Variants of a minibinder against a DUF3307 domain-containing protein

The target is a DUF3307 domain-containing protein from Nocardiopsis.

Target sequence: MTSHAFPAVFAAMTAAHHVGDYLLQNDHQAQHKMESWTANQAHVASYHLAQLAAIGLTSRALGLRLSPARLATGVAVSWVTHSVIDRRWPVRWWMTRTGSKGFYEAGGAPHVDQAMHHAALFASALIATSAPQDAR

Starting binder sequence: SPETEILRAIILSIFSIFESQAADLEAAIAAGKISDEEAERKRRHSSMLTALMRFVKYLFPDVL

A model of the two together, with the target as the first chain:
Amino acid sequence: MTSHAFPAVFAAMTAAHHVGDYLLQNDHQAQHKMESWTANQAHVASYHLAQLAAIGLTSRALGLRLSPARLATGVAVSWVTHSVIDRRWPVRWWMTRTGSKGFYEAGGAPHVDQAMHHAALFASALIATSAPQDAR
Amino acid sequence: SPETEILRAIILSIFSIFESQAADLEAAIAAGKISDEEAERKRRHSSMLTALMRFVKYLFPDVL
């Protein structure tokens, strides 16, 4: 991996995150992804279609050669984390456990939600652009 | 290759979810469950996702 692959892929995934969460998501998905696995997975699928388009376009435009196995792993991590975070209970658990209950009750959950999603994107981008492990 | 097969499986799973959503939409329309305006909005959304799916196919030719 070149040293610029990570920032390029992370930037692409960050842009696509906003596309997937705010531009591709329909009202049914937005209202029901926290309590319906069907709505949740439909949203997560459209989200990752945007992610793959952005990563693929960036790779083509900048001449990146991503490992298919690392990309698949990064996307799988992103899929699982996005699915779970959108169920709302991880955001509520974090805020009530770390002393942010007042912020939660004041409507702070969307901000913490975005922070968790961006942390997951960081991890996914590291994986997707990581070098293969040496034999151990 | 095994690593390409895993990535292909992930992408095809995404496509399968969209195909299922499109079928569910058409069933709901046929059952009269939604207004003509809502049906049109949902069909435009589905068409946008189909176009994006075609773009992803173009971007990953060695995978798909």
């Amino acid at each position: 991996m070149t040293s610029h692959a990570f920032p390029a892929v992370f930037a692409a995934m960050t842009a696509a995150h906003h596309v997937g969460d705010y531009l591709l998501q329909n009202d049914h998905q937005a209202q029901h992804k926290m309590e319906s696995w069907t709505a949740n997975q439909a949203h997560v699928a459209s989200y990752h279609l945007a992610q793959l388009a952005a990563i693929g376009l960036t790779s083509r435009a900048l001449g990146l050669r991503l490992s298919p196995a690392r990309l698949a792993t990064g996307v799988a991590v992103s899929w699982v984390t996005h699915s779970v975070i959108d169920r709302r209970w991880p955001v509520r658990w974090w805020m009530t456990r770390t002393g942010s209950k007042g912020f939660y009750e004041a409507g702070g959950a969307p901000h913490v939600d975005q922070a968790m999603h961006h942390a997951a994107l960081f991890a996914s981008a590291l994986i997707a652009t990581s070098a293969p492990q040496d034999a151990r | 290759s095994p690593e390409t097969e895993i990535l292909r499986a992930i992408i095809l799973s995404i496509f399968s979810i969209f195909e299922s959503q499109a079928a569910d939409l058409e069933a709901a329309i046929a059952a009269g469950k939604i207004s003509d305006e809502e049906a049109e909005r949902k069909r435009r959304h589905s068409s946008m996702l189909t176009a994006l799916m075609r773009f992803v196919k173009y971007l990953f030719p060695d995978v798909l």

All structures and binding outcomes described here are computed predictions, with no measurements behind them.

1. The first replacement is F60V, made in the starting design, which serves as the initial reference. Binder F60 lies in a loop after helix 2 and rests against target L52, G56 and L71. With this modification, predicted affinity falls sharply. Valine loses those contacts and only grazes target R60, probably because it is too short to cover the surface under the phenyl ring. The reference is unchanged.

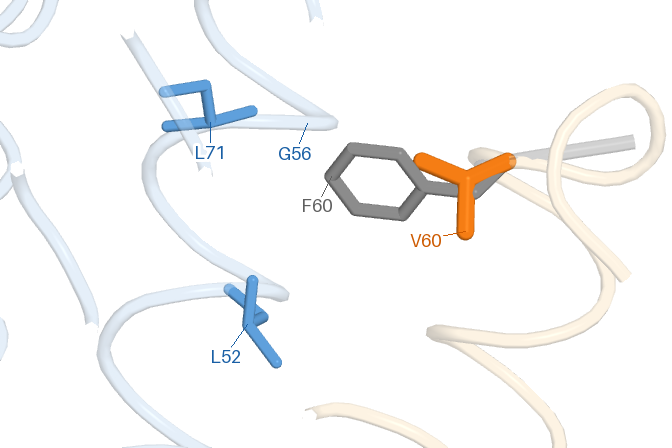
F60V beside target L52, G56 and L71, with the old side chain in gray, the new one in orange and target residues in blue. Here and below, any dashes link polar atoms that lie close in one sampled model; some don't hold up in repeat predictions, and the text doesn't count them.

2. I14Q+F60V combines the same loop replacement with one in helix 1, where binder I14 touches target A45, L49 and W79. Assessment of the pair suggests far poorer binding. The mutant cannot be placed reliably on the target, so its contacts are unknown. A polar amide may be costly in such nonpolar surroundings, but F60V is very damaging alone, and the share due to glutamine is unclear. Neither replacement is kept.

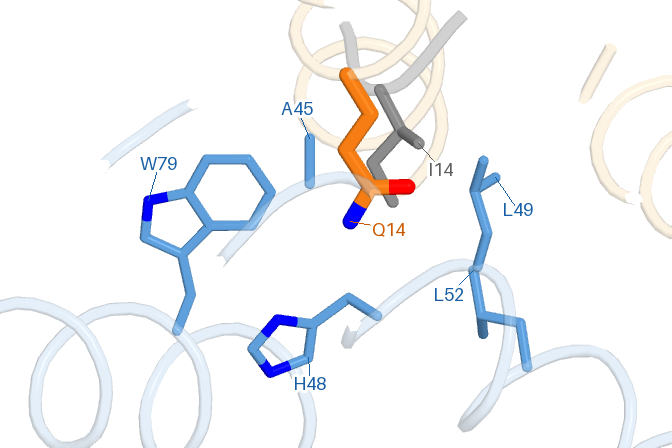
I14Q with target A45, H48, L49, L52 and W79.

3. I14A shortens the binder side chain that meets target A45, L49 and W79 to a methyl group. This mutant's predicted binding is stronger than that of the reference. Alanine keeps the same partners, while binder I6, I10 and L52 gain contacts with target A72, W79 and A50, respectively. Binder F18 loses its contacts with target A45, S46 and L49. A smaller residue may let the helices settle into a better overall fit. I14A becomes the reference.

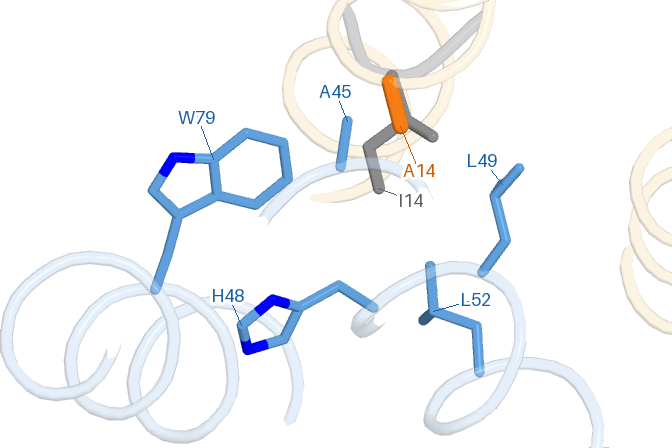
I14A with target A45, H48, L49, L52 and W79.

4. V56W alters helix 2, where binder V56 sits against target L49, L52 and A53. For this replacement, predicted binding is much lower, and no dependable bound arrangement emerges. Tryptophan is hydrophobic, but its indole is probably too large for the space that valine occupies against the target helix. Valine is retained.

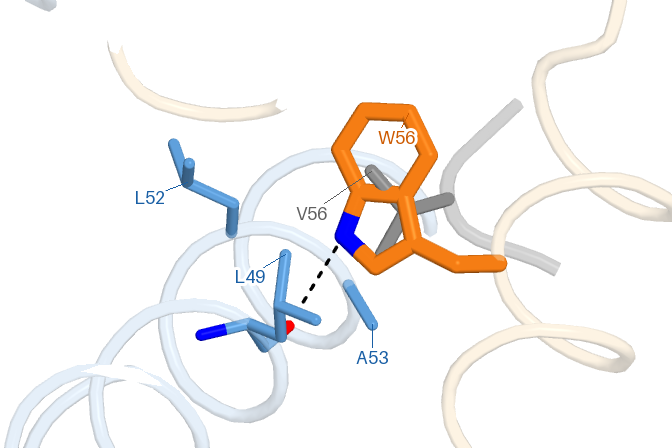
V56W near target L49, L52 and A53.

5. A14Y+H45I changes both binder helices. A14 touches target A45, L49 and W79, and binder H45 forms a hydrogen bond to the backbone of target L24. With these modifications, computed affinity falls. Tyrosine reaches target A45, H48, L52, V75 and W79, whereas isoleucine makes no lasting contact. Binder I6, I17 and M48 also part from target A72, W79 and L24, respectively. Crowding by the ring, loss of the hydrogen bond, or both could be responsible. The pair is discarded.

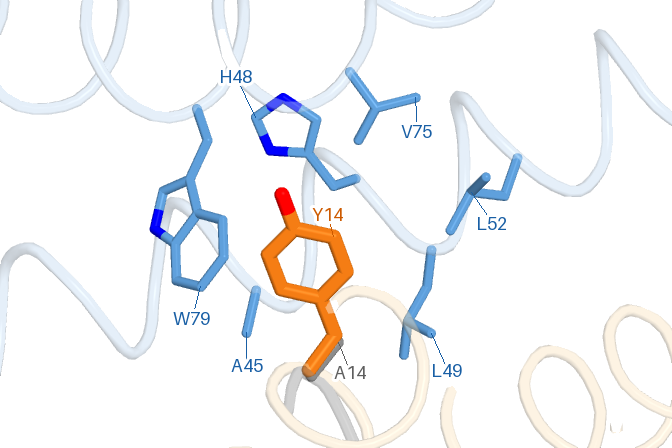
A14Y among target A45, H48, L49, L52, V75 and W79.

6. F60A+P61I affects the binder's terminal loop, where F60 lies against target L52 and G56, and binder P61 brushes target R60. Evaluation of this mutant suggests far poorer binding. Alanine has no persistent partner, isoleucine still only brushes target R60, and binder I10 gains target A76. Removal of the ring is a plausible cause, given mutant 1, although the loss of proline's backbone constraint may also matter. The reference stands.

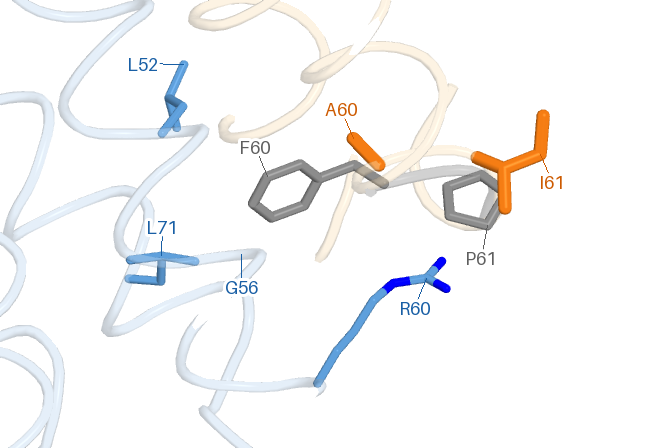
F60A+P61I with target L52, G56, R60 and L71.

7. E26R reverses the charge of a helix 1 residue that has no regular contact with the target. Predicted binding of this mutant is on par with that of the reference. Arginine likewise finds no partner, which suggests that charge matters little at this position outside the interface. The replacement is not carried forward.

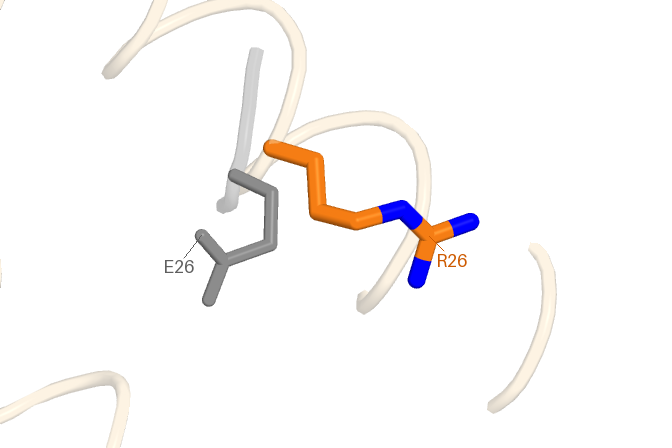
E26R, with no target residue near enough to be drawn.

8. T4V+I6P changes the beginning of helix 1, where binder T4 touches target P68 and binder I6 touches target A72. For this pair, predicted binding is higher. Valine stays against target P68, proline only skims target A72, and binder I10 gains target A76. Proline is often tolerated in the first turn of a helix and may adjust its seating, while valine offers a nonpolar surface to the target's proline ring. This comparison cannot apportion the gain. Both replacements enter the reference.

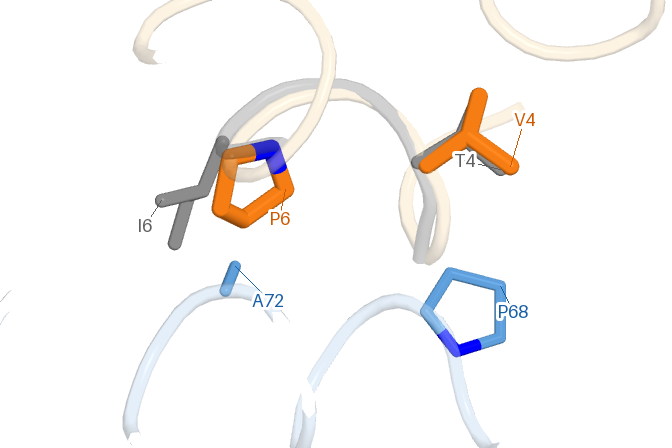
T4V+I6P beside target P68 and A72.

9. F60I puts a branched aliphatic side chain in place of the binder ring that covers target L52 and G56. With this change, modelled affinity falls. Isoleucine makes only marginal contact with target G56. Binder I11 gains target L52, but the hydrogen bond from the backbone of binder Y58 to target R60 disappears. Together with the valine result, this implies that hydrophobicity is insufficient here without the reach or flat shape of the ring. Phenylalanine stays.

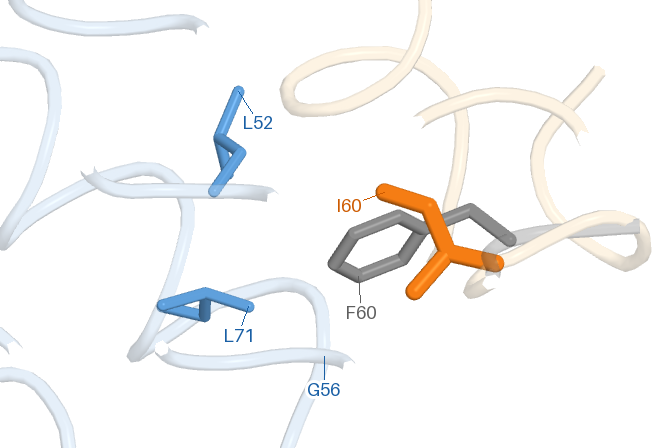
F60I near target L52, G56 and L71.

10. L7W enlarges a helix 1 residue nestled among target P68, L71 and A72. The calculation suggests far poorer binding. Tryptophan keeps those partners and adds target L52 and V75, while binder I11 and L49 gain target L52 and L24, respectively. However, binder I10, A14 and L52 separate from their respective target partners W79, L49 and A50. The indole may act as a wedge, making local contacts at the expense of the fit farther along the helices. It is not adopted.

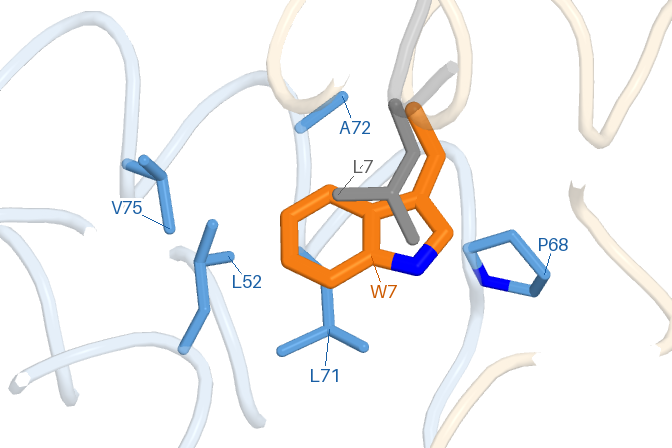
L7W among target L52, P68, L71, A72 and V75.

11. S13K introduces a long, charged side chain in helix 1, where the binder's serine does not consistently reach the target. This mutant is predicted to bind about as well as the reference. Lysine lies against target W79, but a flexible side chain at the margin of the interface may gain little from such a contact. Serine is retained.

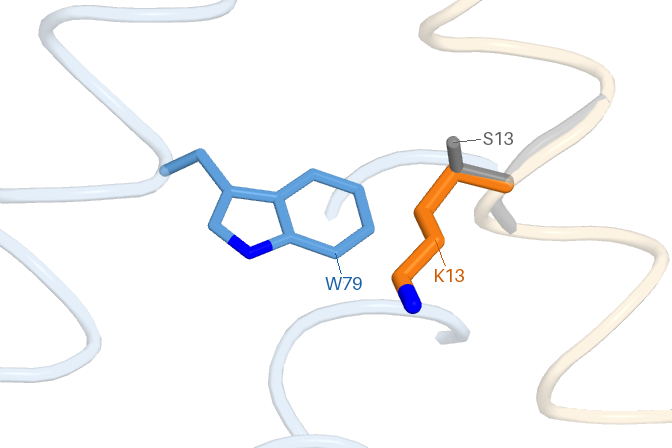
S13K beside target W79.

12. F55L removes an aromatic ring from helix 2, where binder F55 touches target A53. For this replacement, computed binding is steady. Leucine preserves that contact, and binder L59 gains one with target R60. The small alanine surface appears to be served equally by either nonpolar side chain. The reference is unchanged.

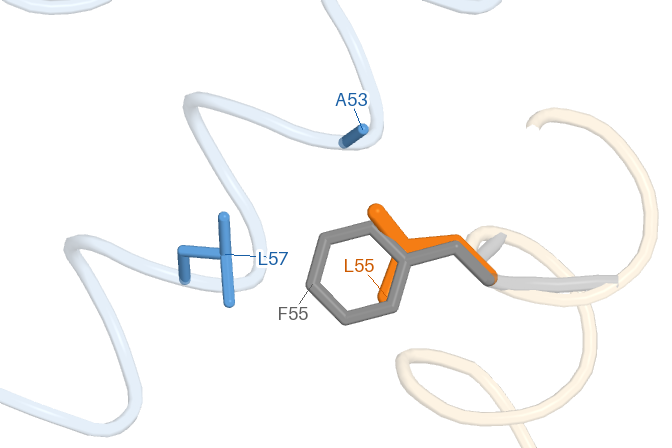
F55L with target A53 and L57.

13. L7H places an imidazole where the binder's leucine meets target P68, L71 and A72. With this modification, expected affinity drops steeply. Of those partners, histidine keeps only A72, and binder V4 also loses target P68. New contacts from binder I11 to target L52 and from binder M53 to target L49 do not compensate. Taken with L7W, the result suggests that this nonpolar patch suits a medium aliphatic side chain better than a polar or bulky ring. Leucine stays.

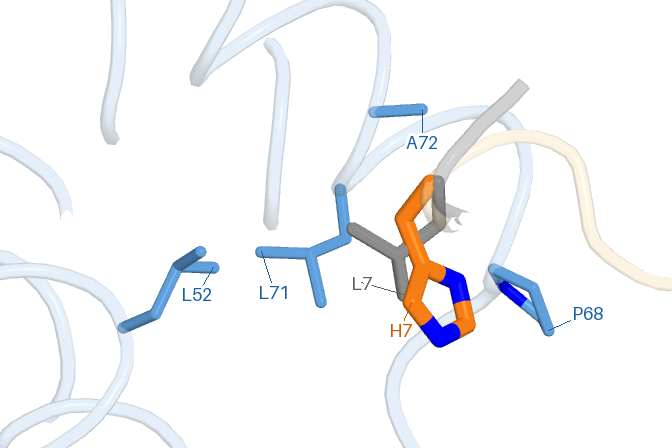
L7H near target L52, P68, L71 and A72.

14. L52E brings a carboxylate into helix 2, where binder L52 rests on target L49 and A50. Assessment suggests poorer binding. Glutamate still touches target L49 and is modelled with a hydrogen bond to the backbone of target A50. Binder L59 gains packing and a backbone hydrogen bond with target R60, and binder I11 reaches target L52, while binder Q21 loses target A42. The cost of stripping water from a charge on this hydrophobic face probably outweighs the new bonds. The replacement is dropped.

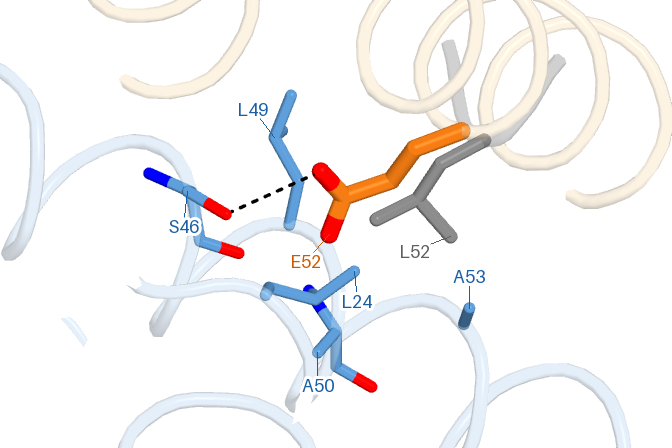
L52E with target L24, S46, L49, A50 and A53.

15. F18I replaces a helix 1 phenylalanine that makes no sustained target contact in the reference. This mutant's predicted binding is stronger than that of the reference. Isoleucine engages target A45, S46 and L49, the patch that the ring vacated in mutant 3, and binder I11 gains target L52. The more compact side chain seems to suit the way the helix sits once binder position 14 is alanine. F18I joins the reference.

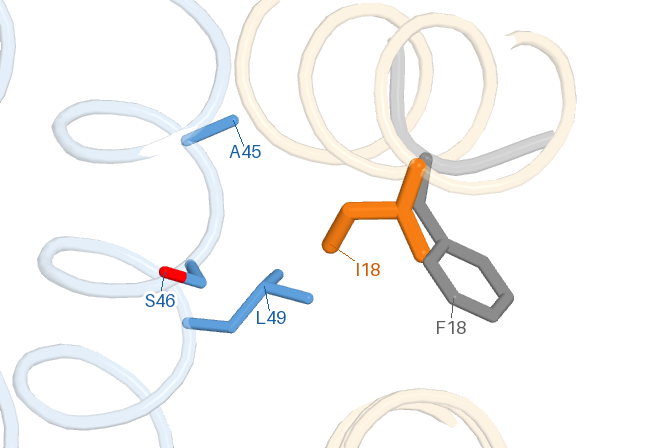
F18I beside target A45, S46 and L49.

16. V4T restores the starting residue where the binder's valine touches target P68. For this reversion, predicted binding is essentially steady. Threonine, similar in shape, keeps the contact, although binder I10 loses target V75. This hints that I6P contributes more of the gain in mutant 8, with the caveat that the background now includes F18I. Valine remains in the reference.

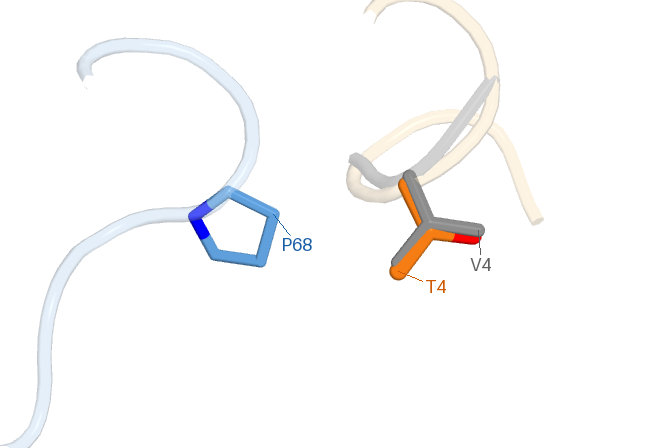
V4T next to target P68.

17. E3V+A14L alters binder E3, a loop residue with a main-chain hydrogen bond to the backbone of target A69, and binder A14, which faces target A45, L49 and W79. With these modifications, predicted affinity falls markedly. Valine touches target A72 in place of that bond, and leucine keeps target A45 and L49 but loses W79. Among other shifts, binder L7 exchanges target P68 and L71 for V75, and binder I10 loses target A72. Displacement of helix 1 by bulk at position 14 would agree with mutants 3 and 5, but E3V may contribute. Neither is kept.

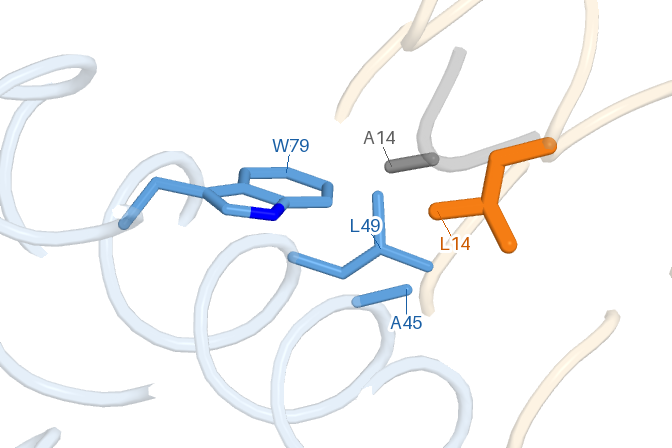
A14L with target A45, L49 and W79.

18. M53K adds a charge to helix 2, where binder M53 only grazes target L49. Evaluation suggests unchanged binding. Lysine makes the same glancing contact. Binder E3 and L59 gain target P68 and R60, while binder I10 and I18 lose target V75 and A45, respectively. The position is probably peripheral enough for the amine to stay in water. The replacement is not retained.

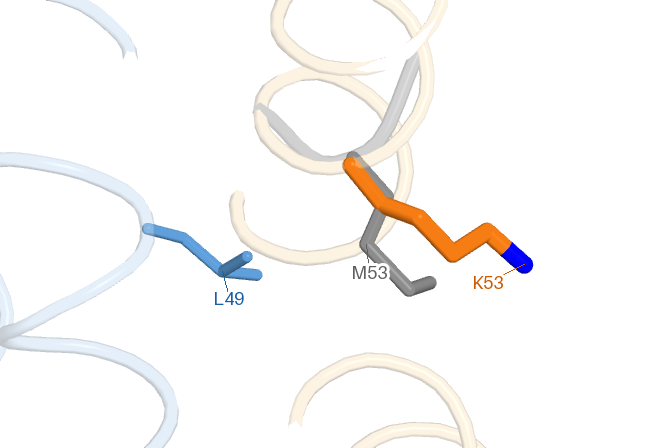
M53K near target L49.

The best design overall is mutant 15, which carries T4V+I6P+I14A+F18I. It is predicted to bind far better than the starting design, and its interface is modelled with confidence.

Final binder sequence: SPEVEPLRAIILSAFSIIESQAADLEAAIAAGKISDEEAERKRRHSSMLTALMRFVKYLFPDVL

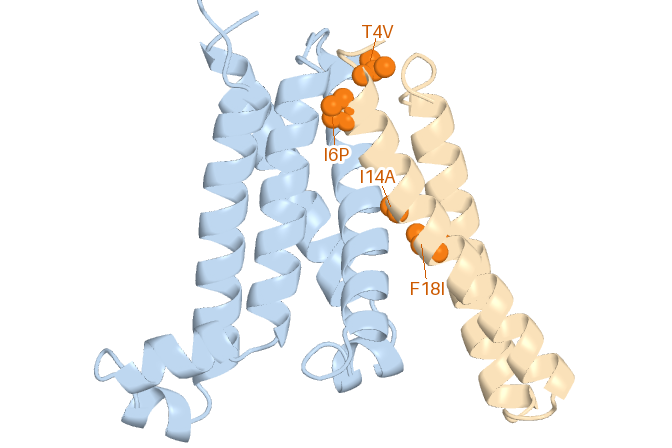
The whole final complex, with the target in pale blue, the binder in pale orange and side chains that differ from the start as orange spheres.

The predictions favor a largely hydrophobic binder face with side chains closely matched in size to the target's helical surface. On binder helix 1, they favor leucine at position 7 against target P68, L71 and A72, a small alanine at position 14 against target A45, L49 and W79, and isoleucine at position 18 against target A45, S46 and L49. Binder I10, I11, F15 and I17 extend this face, and binder V4 and P6 are favored as a pair. On helix 2, aliphatic residues at binder positions 52, 56 and 59 cover the target helix from L49 to L57, followed by phenylalanine at binder position 60 over target L52 and G56. Modelled hydrogen bonds flank this core, from binder H45 to the backbone of target L24 and from the backbone of binder Y58 to target R60, though neither is tested in isolation.

The predictions disfavor tryptophan or histidine at binder position 7, a negative charge at 52, a large ring at 56, smaller side chains at 60, and probably bulk at 14. Binder positions 13, 26, 53 and 55 tolerate the replacements tried without benefit. Added contacts alone do not ensure better predicted binding, particularly when they bury a charge or disturb the packing elsewhere.